# Editing a minibinder against a Nostocales histidine kinase

The target was a histidine kinase from the cyanobacterial order Nostocales, and the sequence used may be just one domain of it.

Target sequence: MQDVLALQGIQVLVVDDDADNLELITFILEQSGAIVTSVSSAEEALQLLYQTQPDLLIADVGMPRMDGYTFLRQVRALPPKQGGQVPAIALTAYAGEIDRQKALAVGFQLHIPKPIDPETLVDAIAQIIKQTNLEKP

The site combined helices and loops, with hydrophobic residues flanked by acidic ones. Facing it was a two-helix minibinder of 66 residues.

Starting binder: PPLTPAQLARIARLRREAVRAYSRGVDEILERYSDGSPGSVAMAKRLKREALQELKERFAEIAEMQ

The two are predicted to dock like this:
């Protein structure tokens, strides 16, 4: 029995103002065993960080009113007990090196272009979670 | 028997292609029904739900290749 899914039991918070992207990402991640909470705004995501304490955050950087860079800057200002150090992946329609550097500088661990490649996304999450666990005392 | 690296790569490629086709289909639906009227919003929602169901069925077909 080789039923162990790559993301089994990993709790992911997904933030994207596009409901189609939320449904797509949720489906991909759940196929790999993740537990997904999805929200359509940065404000909702900030509120849920205290409640869900996700293992990983995925945020679209092109959100209206509060873009994903501003959003993550606010996340990183939170105390660690409130999710301030949660590992984060940026999703973007823009694959340029400047956009990647901006995401990393704000505190994203990785920058992934749309449209989503399912195996790239799943592998990236697994890698980040593995690395995070190795860095925890 | 376990899948070979070539079989795994094919499954990954088929899943990637399926997601890209879904994404293109959603883009086309949103362009066609972009006027904001209640009728267009309802039609786009229905067609997007159908597109996602087709994607899920395609993933199930790909899983049967294992």
């Amino acid at each position: 029995m080789q039923d162990v899914l790559a993301l089994q039991g990993i709790q992911v918070l997904v933030v994207d103002d596009d409901a189609d992207n939320l449904e797509l990402i949720t489906f991909i991640l759940e196929q790999s065993g993740a537990i997904v909470t999805s929200v359509s705004s940065a404000e909702e995501a900030l509120q849920l960080l205290y409640q869900t304490q996700p293992d990983l955050l995925i945020a679209d950087v092109g959100m209206p009113r509060m873009d994903g860079y501003t959003f993550l800057r606010q996340v990183r200002a939170l105390p660690p007990k409130q999710g301030g150090q949660v590992p984060a992946i940026a999703l973007t329609a823009y694959a340029g090196e400047i956009d990647r550097q901006k995401a990393l500088a704000v505190g994203f661990q990785l920058h992934i272009p749309k449209p989503i490649d399912p195996e790239t996304l799943v592998d990236a999450i697994a890698q980040i979670i593995k690395q995070t666990n190795l860095e925890k005392p | 028997p376990p899948l070979t690296p070539a079989q795994l790569a094919r499954i990954a490629r088929l899943r990637r292609e399926a997601v890209r086709a879904y994404s293109r289909g959603v883009d086309e639906i949103l362009e066609r029904y972009s006027d904001g009227s209640p009728g267009s919003v309802a039609m786009a929602k229905r067609l997007k739900r159908e597109a996602l169901q087709e994607l899920k069925e395609r993933f199930a077909e790909i899983a049967e290749m294992q």

On the binder's first helix, A12, R15, R16, V19 and R20 met the target's stretch from P115 to E119, while Y22 rested on target L24. On the second, K48, L52, K56 and F59 lay along target D20, E23 and F27.

All structures and binding effects described here were computed, not measured. A script chose the edits and applied them to the best design so far, called the parent.

Variant 1. The edit was Y to I at position 22, where the tyrosine had rested on target L24. The calculation strongly disfavored it, and no reliable binding arrangement emerged. A short, branched isoleucine probably could not cover the surface that an aromatic ring reached.

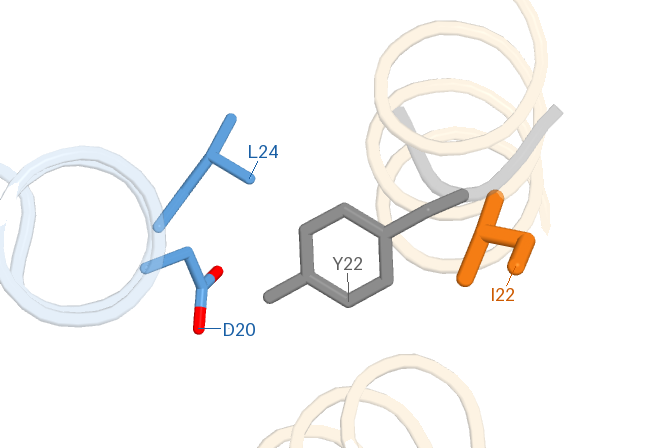
Y to I at position 22, overlaid on the parent's pose near target D20 and L24, with the old side chain gray, the new one orange and target residues blue. Each close-up shows one of several predicted models, with close polar atoms joined by dashes; some don't hold up in repeat predictions, and the text doesn't count them.

Variant 2. Y to I at position 22 came with V to L at 26, L to T at 30 and L to N at 55. Binder Y22 had touched target L24, L55 had grazed it, and the other two had no lasting contact. The set was expected to hurt badly. The binder could not be placed with confidence, which the isoleucine alone might explain.

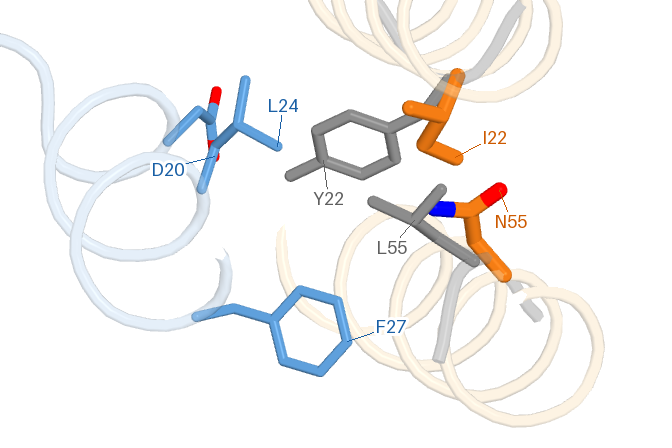
Y to I at position 22 and L to N at 55, overlaid on the parent's pose near target D20, L24 and F27.

Variant 3. L to R at position 55 replaced the second-helix leucine that brushed target L24. This was expected to reduce affinity sharply, and it left the complex poorly defined. A long, charged side chain likely suited this hydrophobic part of the target poorly.

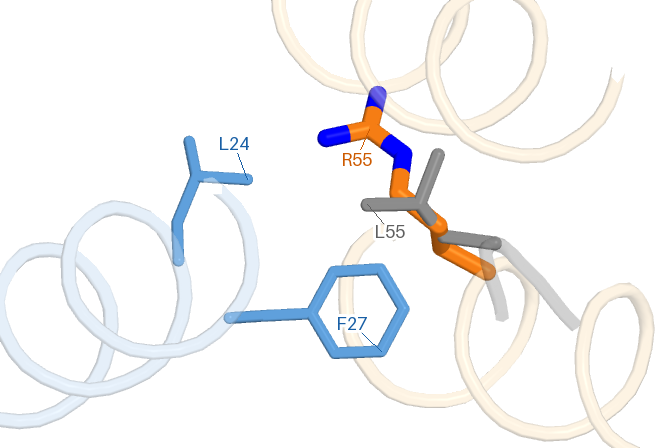
L to R at position 55, beside target L24 and F27.

Variant 4. The edits were R to H at position 15, R to Q at 16, K to Y at 48 and L to A at 52. The three basic residues had formed salt bridges with target E119, D117 and D20, respectively, and the leucine had touched target E23. The combination was heavily disfavored by the calculation. No dependable pose remained, plausibly because so much charge pairing went at once, though no single edit could be blamed.

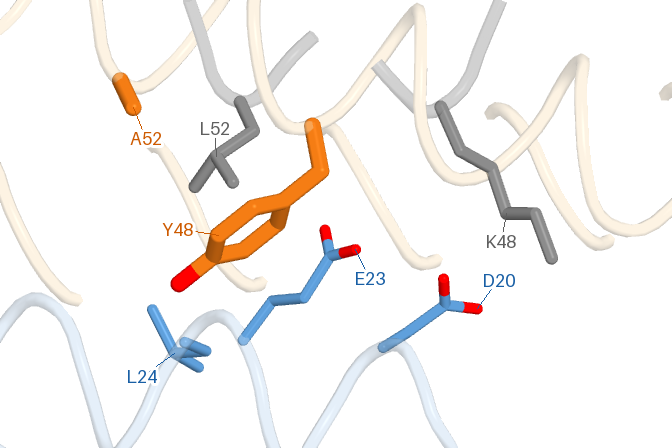
K to Y at position 48 and L to A at 52, overlaid on the parent's pose near target D20, E23 and L24.

Variant 5. F to Y at position 59 added a hydroxyl to a second-helix ring that lay against target F27. The calculation favored it, and it became the parent. The tyrosine kept that contact and also reached target Q31. Its polar tip probably suited the border between an aromatic residue and an amide.

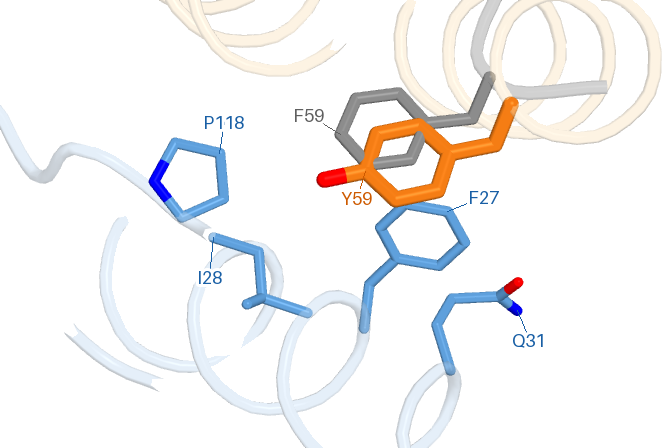
F to Y at position 59, with target F27, I28, Q31 and P118.

Variant 6. Y to W at position 22 and L to M at 52 changed residues that had touched target L24 and E23, respectively. The pair was expected to enhance affinity, and both were carried forward. The tryptophan spanned target D20 and L24, while the methionine stayed on E23. Wider coverage by the larger ring was a plausible reason, but neither edit was tested alone.

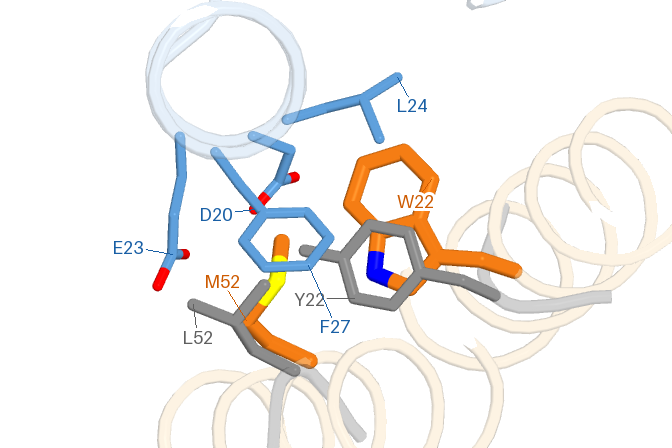
Y to W at position 22 and L to M at 52, with target D20, E23, L24 and F27.

Variant 7. R to E at position 15 reversed a charge paired with target E119, and K to V at 56 shortened a side chain lying on target F27. A large loss of affinity was predicted, with no trustworthy placement of the binder. Repulsion between the glutamates, lost packing against the ring, or both could have been responsible.

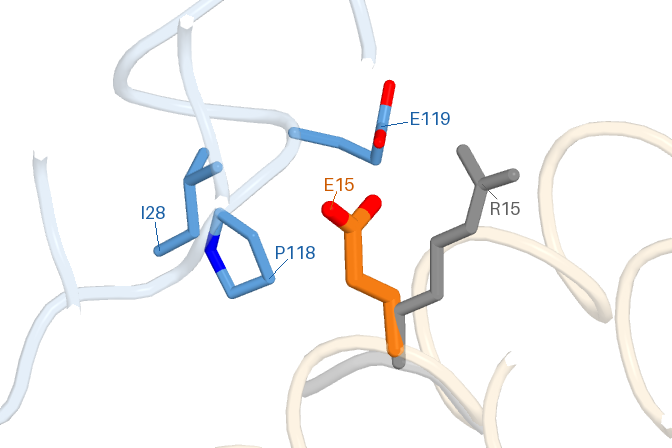
R to E at position 15, overlaid on the parent's pose near target I28, P118 and E119.

Variant 8. L to F at position 30 enlarged a first-helix residue that only skimmed target D20. It was expected to make little difference, so the parent stayed. The phenylalanine found no lasting contact, perhaps because a nonpolar ring offered little to this acidic edge.

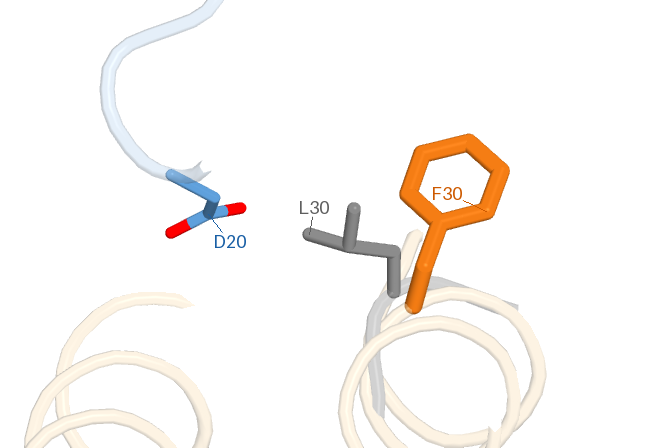
L to F at position 30, near target D20.

Variant 9. A to Q at position 12 accompanied V to R at 19. The alanine had touched target E119, and the valine target L24 and P118. The calculation strongly disfavored the pair. In a shifted pose, binder Q12 met target Q2 and V4, while binder R19 lay against target I28, P118 and V122 and formed a salt bridge with E119. Binder R15 gained hydrogen bonds to target Q31, but both R15 and R16 lost their salt bridges. The bulky new arginine may have pushed the helix out of place, at a cost the new contacts did not repay.

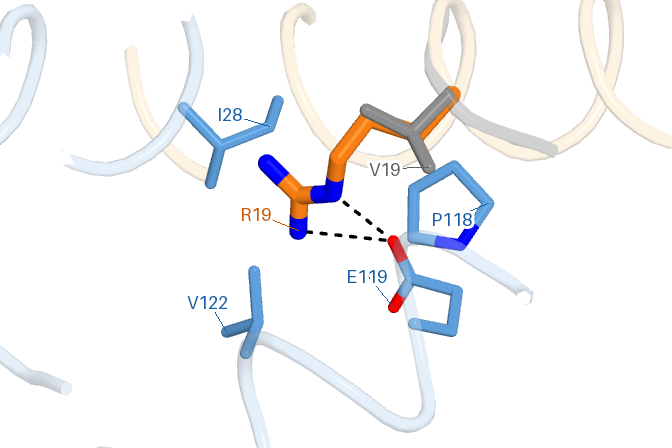
V to R at position 19, with the parent overlaid on the new pose near target I28, P118, E119 and V122.

Variant 10. R to Y at position 15 and Y to S at 59 replaced the partner of target E119 and the ring against target F27 and Q31. Together they were expected to hurt severely. No convincing complex formed in the model, possibly because a salt bridge and an aromatic contact were removed together.

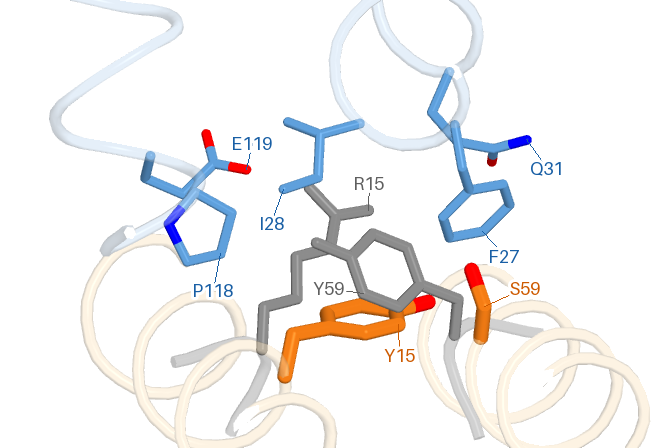
R to Y at position 15 and Y to S at 59, overlaid on the parent's pose near target F27, I28, Q31, P118 and E119.

Variant 11. This combined R to Q at position 16, L to R at 30, M to K at 52 and L to F at 55. In that order, the old residues had paired with target D117, grazed D20, and touched E23 and F27. The set was expected to reduce affinity. Binder R30 gained salt bridges to target D18 and D20, K52 paired with target E23, and F55 touched target L24 and F27. However, the salt bridge to target D117 disappeared, as did binder W22's contact with target D20, and these losses may have outweighed the gains.

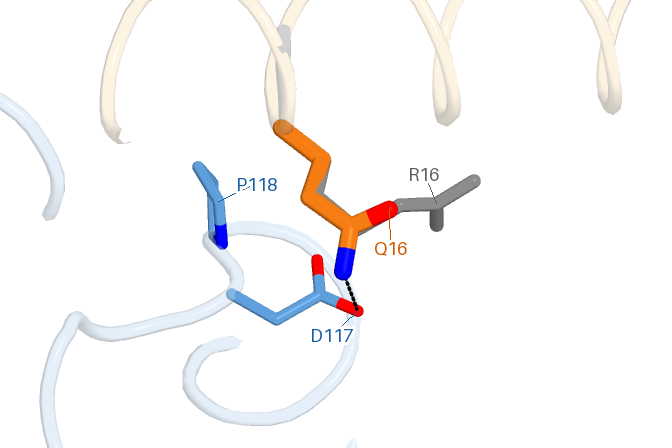
R to Q at position 16, beside target D117 and P118.

Variant 12. The edits were S to L at position 23, L to R at 30, E to R at 57 and M to L at 65. Binder L30 had brushed target D20, and the others had no persistent contact. The calculation favored this variant, making it the parent. Binder L23 now met target L24, and R30 formed salt bridges with target D18 and D20, while positions 57 and 65 stayed out of the interface. The added hydrophobic packing and charge pairing probably mattered, although their shares could not be separated.

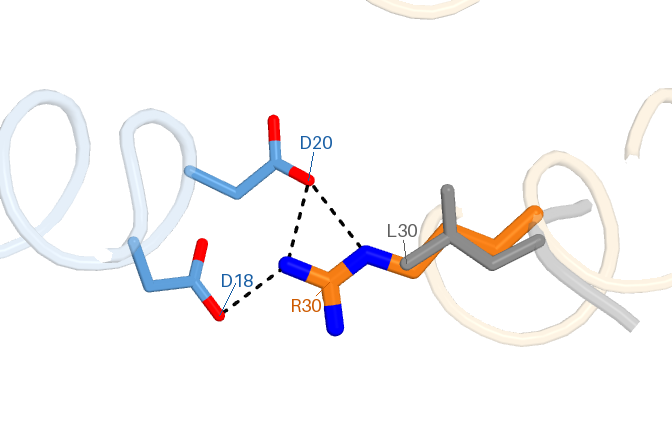
L to R at position 30, with target D18 and D20.

Variant 13. V to L at position 19 added one carbon to the residue nestled against target L24 and P118. It was expected to reduce affinity greatly. The binder took a different pose, in which the leucine touched only target P118. The space apparently fitted valine too closely to accept a longer side chain, even a hydrophobic one.

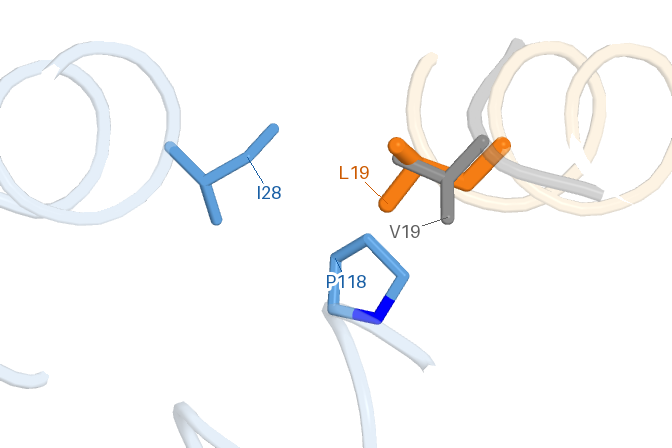
V to L at position 19, with the parent overlaid on the new pose near target I28 and P118.

Variant 14. V to N at position 19 came with V to T at 26, K to R at 56 and Y to G at 59. Binder V19 had touched target L24 and P118, V26 target D20, K56 target F27, and Y59 target F27 and Q31. The calculation heavily disfavored the set and gave no credible pose. Making position 19 polar and removing the ring at 59 were both plausible causes.

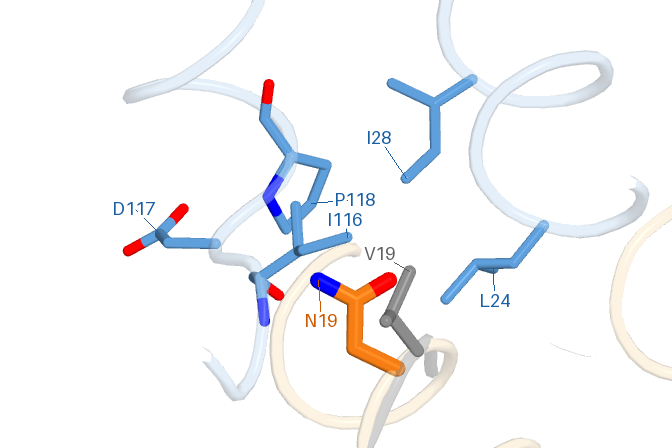
V to N at position 19, overlaid on the parent's pose near target L24, I28, I116, D117 and P118.

Variant 15. The edits were P to M at position 2, R to K at 16, L to M at 55 and K to F at 56. The proline sat in a loop without stable contact, the arginine had paired with target D117, and the other two had lain on target F27. This variant was expected to hurt substantially. Yet binder K16 kept the salt bridge, M55 and F56 still touched target F27, M55 added target L24, and R20 picked up target P115. The contacts did not explain the result.

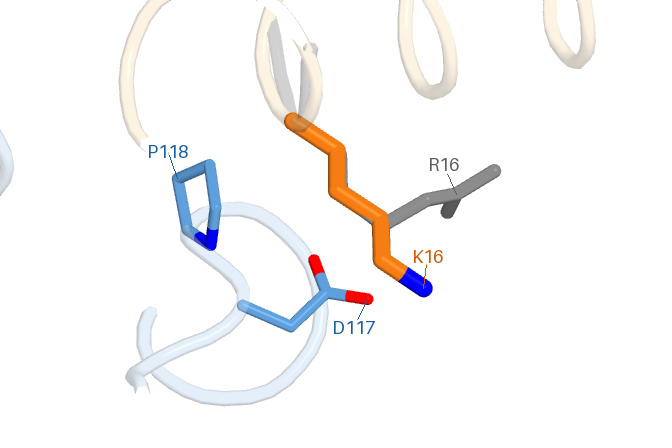
R to K at position 16, beside target D117 and P118.

Variant 16. P to F at position 2 and R to K at 16 changed the same loop residue and the same partner of target D117. Predicted affinity was essentially unchanged, and the parent was kept. Binder F2 only grazed target Q2, while K16 preserved the salt bridge. Lysine thus seemed an adequate substitute, which pointed to the other edits as the likelier problem in variant 15.

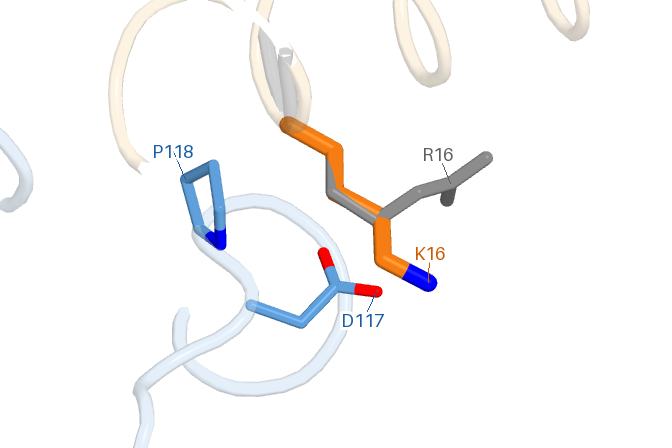
R to K at position 16, with target D117 and P118.

The best design overall was variant 12, which the calculation strongly favored over the start and modelled with a confident interface. It carried Y to W at position 22, S to L at 23, L to R at 30, L to M at 52, E to R at 57, F to Y at 59 and M to L at 65.

Final binder: PPLTPAQLARIARLRREAVRAWLRGVDEIRERYSDGSPGSVAMAKRLKREAMQELKRRYAEIAELQ

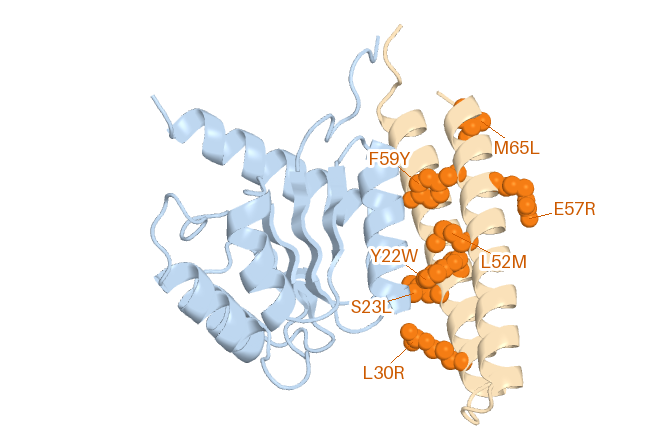
The final complex, with the target pale blue, the binder pale orange and side chains that differ from the start as orange spheres.

Against this target, the predictions favored a closely fitted hydrophobic center. On the binder, that meant a compact valine at 19 against target L24 and P118, a large aromatic at 22 over target D20 and L24, and a tyrosine at 59 beside target F27 and Q31. Binder L23, V26, M52, L55 and K56 completed the packing, though their individual roles were less certain.

Around that center, they favored positive charges facing the target's acids: binder 15 with target E119, 16 with D117, 30 with D18 and D20, and 48 with D20. Either arginine or lysine appeared to serve at 16, and the evidence for all these pairs came from combined edits.

The clearest things to avoid, in the predictions, were a longer side chain at 19, isoleucine in place of the ring at 22 and arginine at 55. Combinations that removed the charge at 15 or 16, replaced K56 or L55, or stripped the ring from 59 were also disfavored, even where they added contacts.